Target, a pseudouridine synthase (possibly one domain of it): MPKLILLNKPFDVLCQFTDGEGRATLADFVDQKGYYPAGRLDRDSEGLVVLTDHGPLQAVIADPKHKLPKTYLVQVEGEVTDEALAQLQQGVILNDGPTLPGDARRIDEPAWLWARDPPVRFRQAIPTSWLELTIREGRNRQVRRMTAATGFPTLRLIRWAVGPWTLEGLDPGAWRFAEAEGMVTGFTKPQRHPHPTHGRPRSSNPRSRSR

Starting design, a nanobody numbered sequentially along its chain: EVQLLESGGGLVQAGDSLRLSCAASGRTFSIDYMGWFRQAPGKEREFVAAIDLRRGSTYYADSVKGRFTISRDNAKNTVYLQMNSLKPEDTAIYYCAAGHSTGIVEYSNRDYYYYWGQGTQVTVSS

Predicted complex (target, then binder):
């Protein structure tokens, strides 16, 4: 019923449709009227932006109280240590309070990874490494603040997944339609007793709508 | 880990000058830019000035342009804020901050700074 757009947002694109300073925006990539971001991505981040034309669905996806998991692939400065990964998993103390527990693991650079323009800066004496981080919150620049606090600042940040939706098969700047799966608790489907059930999300009644 | 230590604050008269210093220690090679922010009582922390440590470019809030100058001493890993023609409205705690570049920096946006000093008080009496 409600449709989603999955966009692979390039680096240096504002996660909005307008800008008074002529910078690149989502309008340069998505020509679908009536869609807006369900959760934002930093200008200097890459990867998955979910857009919707359905306000209740936007609230479910974007509202941090629904704790929808987001998975990031992170290139950090230095060789990330087991101690840093443990800190990321357990929670990191930030200026606005400790982060929730999450998943973090060391990975190799993804073989499918597209080049970034401009390239990540090179420092001859300092190696880089990659990690996968899954969090269930979205504070301002949170992944960047988390890795910096462990001593391994973020150089490149890619949001691979938001809930059930991923970047698989989606080139930078490309987009596709997707269904509102992952809302299986009746959000998009009427119940015989009209009580939508939400395991993680806050209460919102799913409604059948054509686009 | 990066640590930042401010110094040079104090009580001065309107029209006076003051020079703040910020010494960086620890993994200073990871720092790409440094800046100064200030917080007056009852107000939000606001941007004052920043310097990009690689290019040497400088950035200023409109309220301090022409009066304040940010500079650096790479040999000492130290950044300075020269504050001339001070006014009572410049009274605040001044914080040094530092960040890492991913290729884009919003120098006036405090969310782009990941390390912060404890601050130094500047008081300008009339």
């Amino acid at each position: 019923m409600p449709k989603l757009i999955l966009l692979n947002k390039p680096f240096d694109v504002l996660c909005q449709f307008t800008d008074g300073e002529g910078r690149a925006t989502l309008a340069d990539f998505v020509d679908q009227k009536g869609y807006y971001p369900a959760g934002r991505l930093d200008r200097d981040s890459e990867g998955l932006v979910v857009l919707t034309d359905h306000g209740p669905l936007q609230a479910v996806i974007a509202d941090p109280k629904h704790k929808l998991p987001k998975t990031y692939l992170v290139q950090v400065e230095g060789e990330v240590t087991d101690e840093a990964l443990a800190q990321l998993q357990q929670g990191v103390i930030l200026n606005d309070g400790p982060t929730l527990p999450g998943d973090a693991r060391r990975i190799d650079e993804p073989a499918w990874l597209w080049a970034r323009d401009p390239p990540v800066r090179f420092r001859q004496a300092i190696p880089t490494s990659w990690l996968e981080l899954t969090i269930r919150e979205g504070r301002n620049r949170q992944v960047r603040r988390m890795t910096a606090a462990t001593g391994f600042p973020t150089l490149r940040l890619i949001r691979w997944a938001v809930g059930p939706w991923t970047l698989e098969g989606l080139d930078p700047g490309a987009w596709r339609f997707a269904e509102a799966e992952g809302m299986v608790t009746g959000f998009t489907k009427p119940q015989r007793h009209p009580h939508p059930t939400h395991g993680r999300p806050r209460s919102s009644n799913p409604r059948s709508r054509s686009r | 880990e990066v640590q930042l230590l401010e110094s040079g604050g104090g009580l001065v008269q309107a029209g006076d000058s003051l020079r703040l210093s910020c010494a960086a220690s620890g993994r200073t090679f990871s720092i790409d830019y440094m800046g100064w922010f200030r917080q007056a009582p009852g107000k939000e922390r606001e941007f004052v000035a920043a310097i990009d440590l690689r290019r040497g470019s400088t950035y200023y809030a409109d309220s301090v342009k022409g009066r304040f100058t940010i500079s650096r001493d790479n040999a000492k890993n130290t950044v300075y804020l020269q504050m001339n023609s001070l006014k009572p409205e410049d009274t605040a705690i001044y914080y040094c901050a530092a960040g890492h570049s991913t290729g884009i920096v919003e120098y006036s946006n405090r969310d782009y700074y990941y390390y912060w000093g404890q601050g130094t008080q500047v008081t300008v009496s009339s």

Every structure and every change in binding described here comes from a structure prediction model's view of the interface; nothing was measured at the bench.

### I104->H/Y114->W

This double edit in CDR3 is much less likely to bind, by the model. In the starting design, I104 packs against F11, D12, R43 and D44 of the target, while Y114 hydrogen-bonds to target R141 and lies against R144, R145 and A148. The variant has no reliable predicted pose, so its new contacts cannot be read, nor can the two edits be separated. One possible factor is that histidine is more polar than the isoleucine it replaces. The starting design remains the working design.

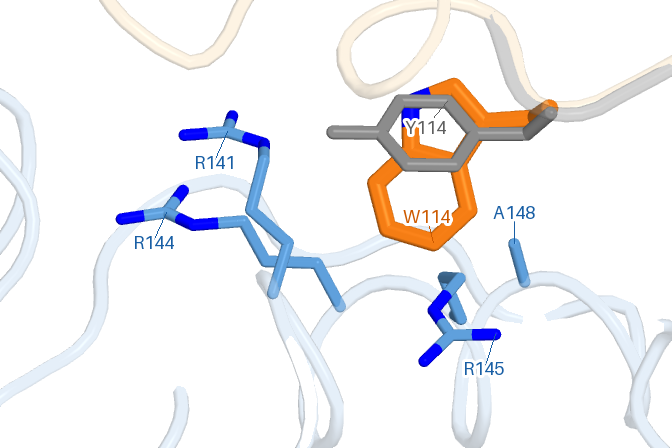
Close-up of Y114->W, with the variant laid onto the earlier design's pose: old side chain gray, new one orange, and target residues R141, R144, R145 and A148 blue. Only one of the repeated predictions is pictured each time, with dashes for its possible hydrogen bonds; the text goes by what most predictions agree on, which may be fewer bonds.

### F29->M

This CDR1 edit is predicted to be tolerated, with binding essentially unchanged. F29 packs on target I126, and its backbone hydrogen-bonds to R123. M29 keeps the backbone bond but loses the packing. Both side chains are hydrophobic, which may be why the swap costs so little. The working design keeps F29.

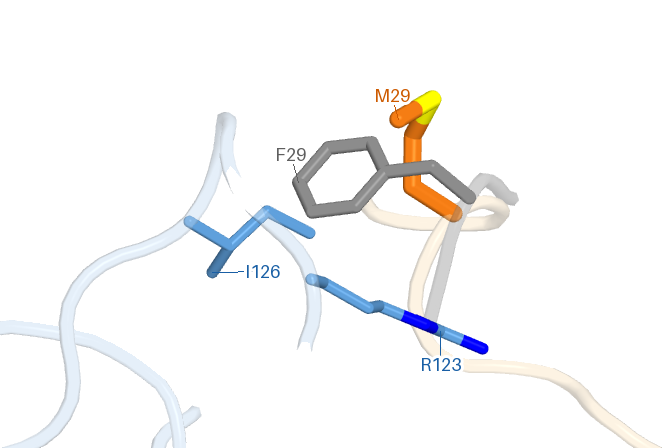
Close-up of F29->M, with target residues R123 and I126 drawn.

### R27->Y/G103->I/I104->V

Together, these edits are computed to be highly unfavorable. In the working design, the R27 side chain (CDR1) hydrogen-bonds to the backbone of target G151, G103 (CDR3) lies near F11 and R116 with little contact, and I104 fills its place among F11, D12, R43 and D44. Again the variant has no trustworthy pose, so the contacts do not show which edit does the harm. None is carried forward.

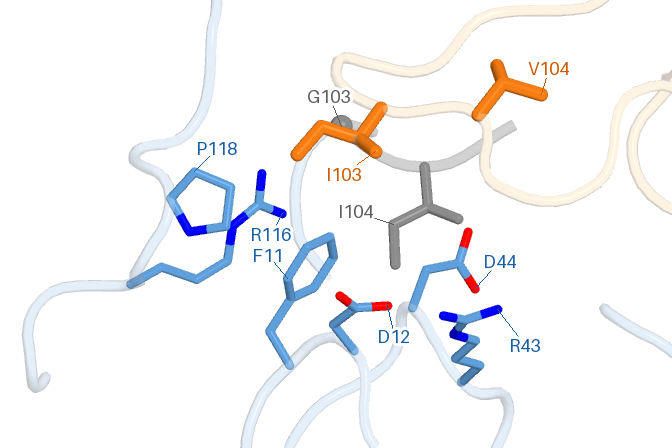
Close-up of G103->I and I104->V, with target residues F11, D12, R43, D44, R116 and P118 drawn.

### Y112->W

This single CDR3 edit is predicted to be advantageous. Y112 hydrogen-bonds to target R141 and packs on it. W112 gives up the hydrogen bond, keeps the packing, and adds contact with D44. The larger aromatic surface may more than repay the lost bond. W112 enters the working design.

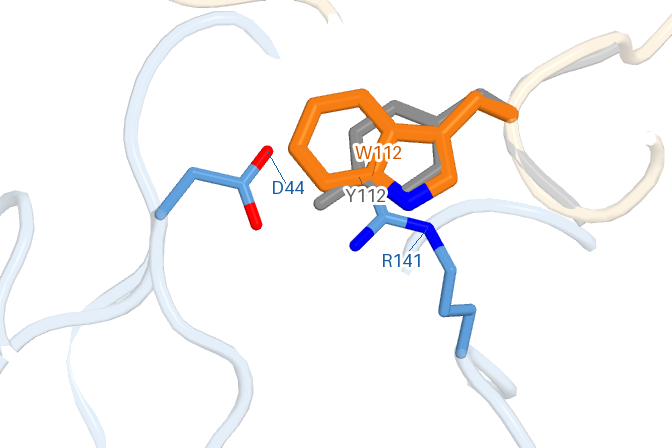
Close-up of Y112->W, with target residues D44 and R141 drawn.

### I104->Y

Tested alone, this edit is predicted to destabilize the complex severely. Y104 gains a hydrogen bond to target R43 and still packs on R43 and D44, but it loses F11 and D12. Elsewhere, binder E106 loses its salt bridge with R43, while Y115 picks up contact with A148. Tyrosine is bulkier and more polar than isoleucine, and probably fits this site less well. I104 stays.

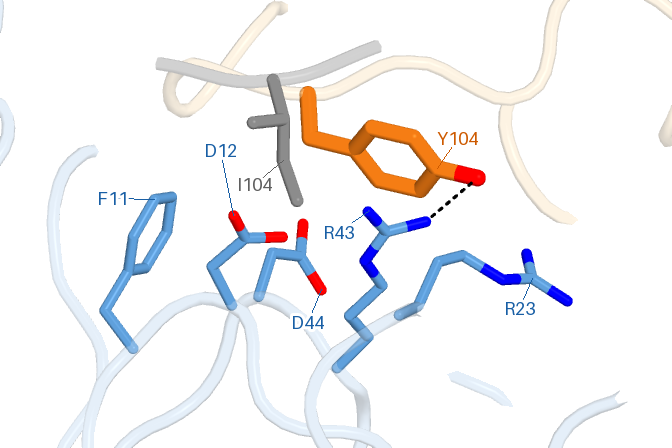
Close-up of I104->Y, with target residues F11, D12, R23, R43 and D44 drawn.

### F29->I/T102->V/G103->F

By the model, this triple variant binds far worse. Before the edits, F29 packs on target I126; T102 (CDR3) hydrogen-bonds to D44 through its side chain and to R116 through its backbone, and packs on L155; G103 makes only slight contact with F11 and R116. No dependable pose replaces this arrangement, so the cause stays open and no single edit can be blamed. The working design is unchanged.

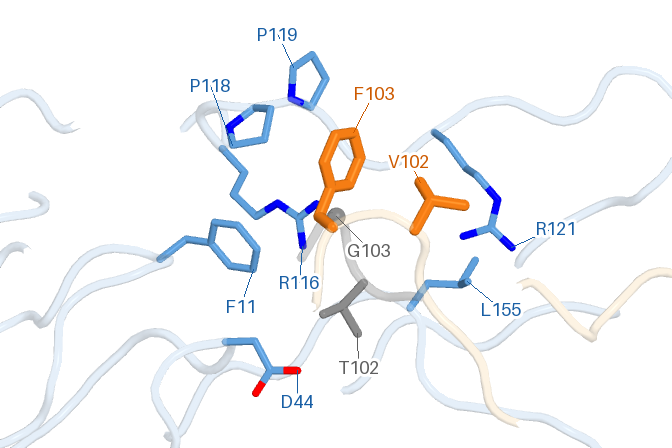
Close-up of T102->V and G103->F, with the variant laid onto the earlier design's pose and target residues F11, D44, R116, P118, P119, R121 and L155 drawn.

### I31->F/S101->D

This pair, one edit in CDR1 and one in CDR3, is more likely to bind, by the model. The listed contacts do not explain why: residue 31 still only grazes target R123, residue 101 still only grazes R121 and L155, and the hydrogen bonds from R27 to G151 and from F29 to R123 are lost. A negative charge at D101, close to the positive R121, may help, but the edits are not separated. Both join the working design.

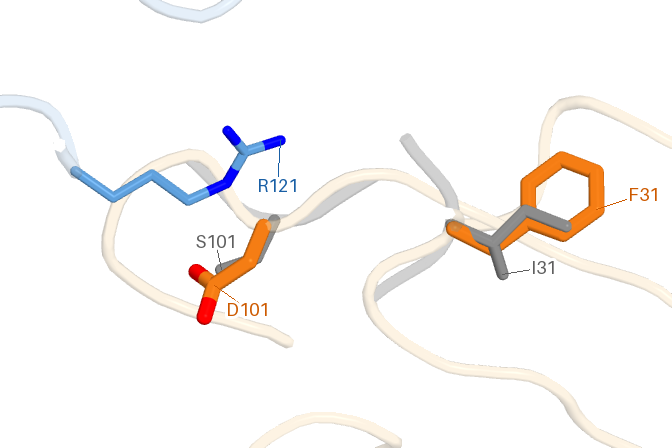
Close-up of I31->F and S101->D, with target residue R121 drawn.

### Y114->N

Replacing this CDR3 tyrosine is predicted to be damaging. Y114 hydrogen-bonds to target R141 and packs on R144, R145 and A148; N114 touches only A148. Asparagine is smaller and has no aromatic ring, which likely accounts for the lost packing. Y114 is retained.

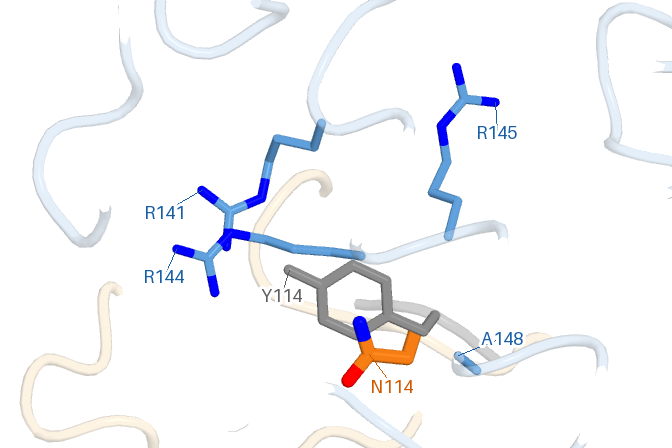
Close-up of Y114->N, with target residues R141, R144, R145 and A148 drawn.

### F29->Y/D101->Q/Y114->E

This combination is computed to be strongly unfavorable. In the working design, F29 now packs on target E77, G78, I126, G151 and P153, whereas Y29 holds no steady contact. Q101 lacks the negative charge of D101 and stays near R121 only. E114 keeps A148 but loses R141, R144 and R145. I104 also loses D12, although Y115 gains A148. The loss of hydrophobic and aromatic contact fits the result, but its share cannot be assigned. All three edits are dropped.

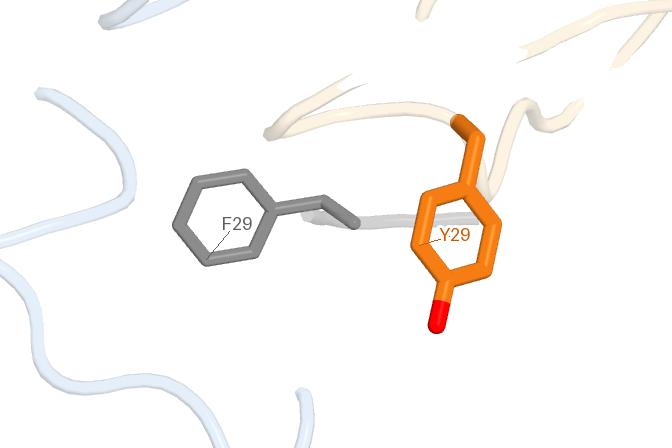
Close-up of F29->Y, with the old binder laid onto the new pose and no target residue close enough to be drawn.

### H100->V/T102->E/W112->R

These three CDR3 edits together are predicted to stabilize the complex. V100 keeps the packing of H100 on target P153 and adds L155. E102 loses the side-chain bond to D44 and sits near that like charge, but forms salt bridges with R141 and R144, packs on R144, and keeps its backbone bond to R116. R112 pairs with D44 while lying close to the like-charged R141. Y115 also gains packing on A148. The new charge pairs probably outweigh the repulsions, though no edit is isolated. All three are carried forward.

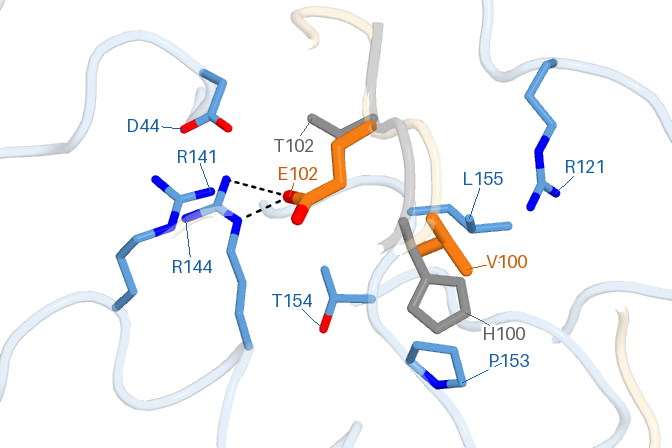
Close-up of H100->V and T102->E, with target residues D44, R121, R141, R144, P153, T154 and L155 drawn.

### Y114->F

This edit, which removes only a hydroxyl group, is predicted to bind worse. F114 still packs on target R144, R145 and A148, but the hydrogen bond to R141 is gone. F29 also loses E77 and P153, and R112 loses its packing on R141, while R27 gains F152. The missing polar group is the likeliest direct cause. Y114 stays.

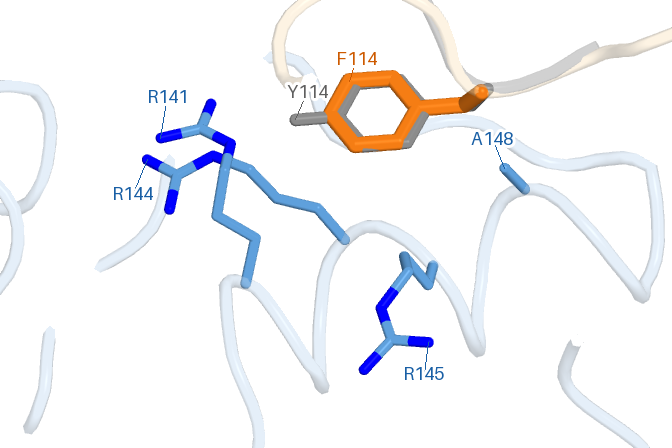
Close-up of Y114->F, with target residues R141, R144, R145 and A148 drawn.

### S30->R/Y115->S

The model expects this pair to be severely damaging. R30 (CDR1) keeps the backbone hydrogen bond that S30 makes to target R123. In CDR3, Y115 hydrogen-bonds through its side chain to the backbone of A148 and packs on A148 and P153; S115 holds none of this. Serine is probably too small to replace the tyrosine, and an added positive charge near R123 may also hurt. Neither edit is kept.

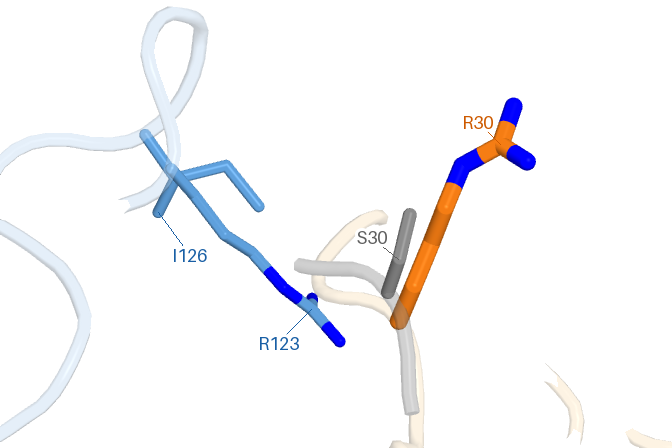
Close-up of S30->R, with target residues R123 and I126 drawn.

### F29->M/G103->S/Y115->F

This variant is much less likely to bind, by the model. M29 keeps target P153 but loses E77, and S103 gains packing on F11. F115 keeps P153 but loses A148, including the hydrogen bond that needs tyrosine's hydroxyl. V100 also loses L155, and E102 loses its backbone bond to R116 and its packing on R144. The lost hydroxyl may contribute, but the three edits remain entangled. The working design stands.

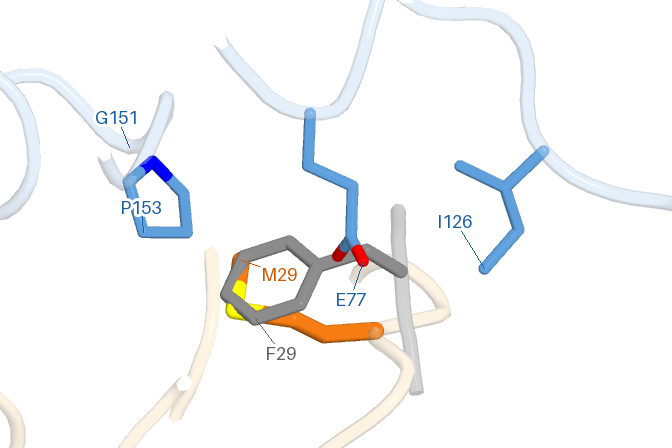
Close-up of F29->M, with target residues E77, I126, G151 and P153 drawn.

### D101->E/E102->Y/G103->W

Three neighboring CDR3 edits are here predicted to destabilize the complex greatly. E101 takes over the salt bridges with target R141 and R144 that E102 made, again near the like-charged D44. Y102 packs on R121, and W103 packs on F11, D12, D44 and P118. V100 loses L155, and E102's backbone bond to R116 disappears. With so much contact gained, these changes do not clearly explain the size of the drop. All three edits are set aside.

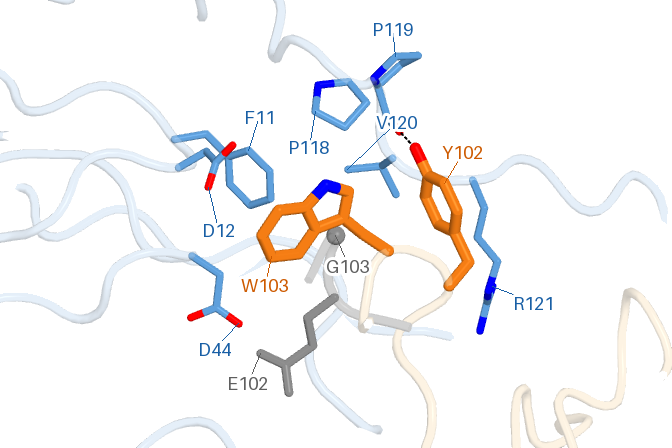
Close-up of E102->Y and G103->W, with the old binder laid onto the new pose and target residues F11, D12, D44, P118, P119, V120 and R121 drawn.

### I104->Y/D111->F/Y115->D

This trio is computed to be very unfavorable, and the binder's pose shifts. Y104 leaves the F11, D12, R43 and D44 site, instead hydrogen-bonding to target E77 and packing on E77, P153 and L155. D111 had bonded to N140 through its side chain and to R141 through its backbone; F111 has no steady contact. D115 merely grazes N140. Phenylalanine cannot replace the polar side chain of D111, but the shared effect cannot be divided. Nothing carries over.

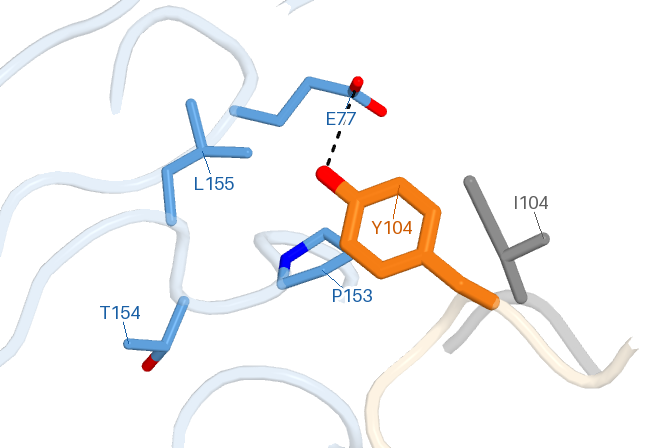
Close-up of I104->Y, with the old binder laid onto the new pose and target residues E77, P153, T154 and L155 drawn.

### Y115->K

On its own, this edit is predicted to be damaging. K115 loses the hydrogen bond to the backbone of target A148 and the packing on A148 and P153, and settles on no steady partner. Binder F29 also loses E77, and S30 loses its backbone bond to R123. Lysine has no aromatic ring to replace tyrosine's packing, a likely part of the cost. Y115 remains.

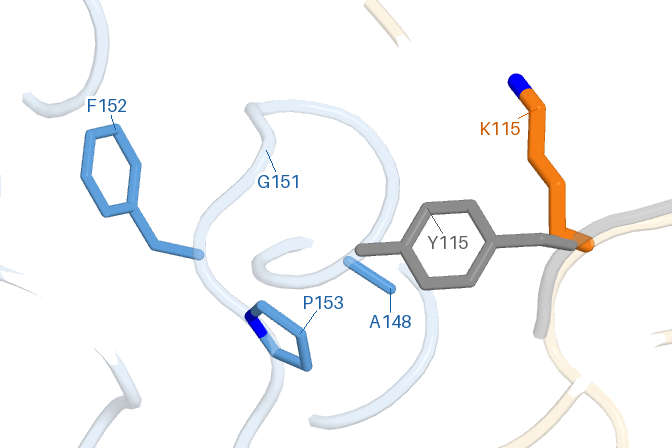
Close-up of Y115->K, with target residues A148, G151, F152 and P153 drawn.

### E102->L/D111->S

This CDR3 pair is predicted to bind far worse. L102 keeps the backbone bond to target R116 and packs on R144 and L155, but it has no charge to pair with R141 and R144. S111 keeps the backbone bond to R141 and loses the side-chain bond to N140. R27 and F29 regain hydrogen bonds to G151 and R123, while F29 loses its packing on E77 and P153. Lost charge pairing is a plausible cause, though D111->S may share it. Neither edit is adopted.

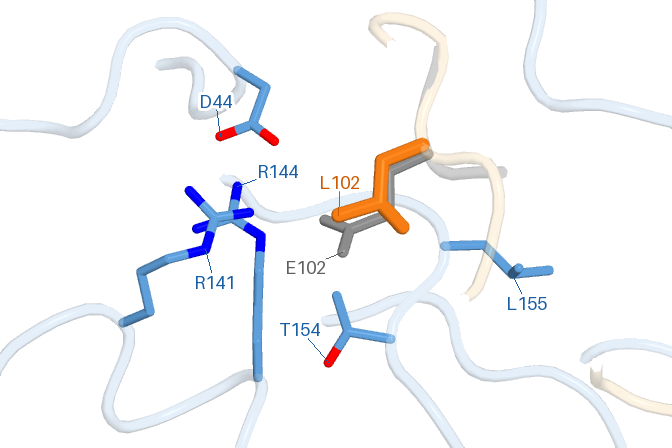
Close-up of E102->L, with target residues D44, R141, R144, T154 and L155 drawn.

### The final design

The best design overall is the one that emerges from H100->V/T102->E/W112->R, which also carries I31->F and S101->D. It is predicted to bind far better than the starting design, with a confidently modelled interface.

Final design: EVQLLESGGGLVQAGDSLRLSCAASGRTFSFDYMGWFRQAPGKEREFVAAIDLRRGSTYYADSVKGRFTISRDNAKNTVYLQMNSLKPEDTAIYYCAAGVDEGIVEYSNRDRYYYWGQGTQVTVSS

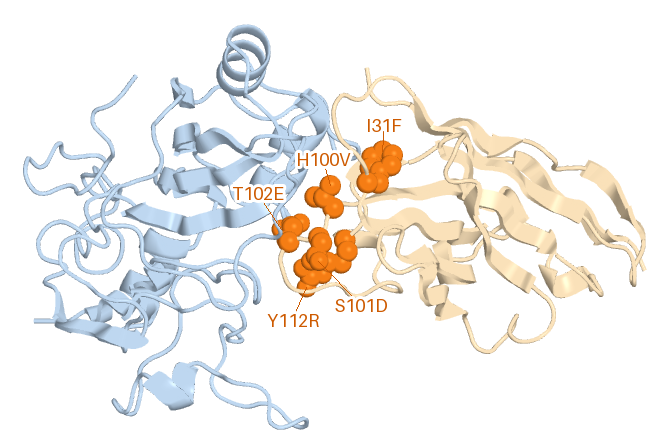
The whole final complex, with the target pale blue, the binder pale orange, and the side chains that differ from the start shown as orange spheres.

### What this target wants from a binder

The predictions favor a CDR3 that combines hydrophobic, aromatic and acidic side chains. Position 104 should stay isoleucine, set among target F11, D12, R43 and D44: tyrosine alone is strongly unfavorable there, and the variants containing histidine or valine also fail. Position 114 needs tyrosine's ring and hydroxyl together, since phenylalanine and asparagine each do worse alone. Position 115 also favors tyrosine, against A148 and P153; lysine alone is worse, and serine, phenylalanine and aspartate appear only in poor combinations.

The target's arginines reward negative charge. E102, facing R141 and R144, arrives in a favorable group, and both variants that remove it do far worse, always alongside other edits. D101, near R121, has similar but weaker support. D111 is best kept for N140, again on combined evidence. D32 and E106 form salt bridges with R121 and R123, and with R43, but were never edited.

Position 112 is more flexible: tryptophan improves on tyrosine, and arginine, which can pair with D44, belongs to a later improvement. At position 29, a hydrophobic side chain seems sufficient, as methionine alone matches phenylalanine. Valine at 100 suits P153 and L155, though it is untested alone.

The predictions advise against polar or bulkier replacements at 104, loss of the tyrosines at 114 and 115, and loss of the acid at 102. Side chains at G103 are also doubtful: all four tried belong to much worse variants, though none was tested alone.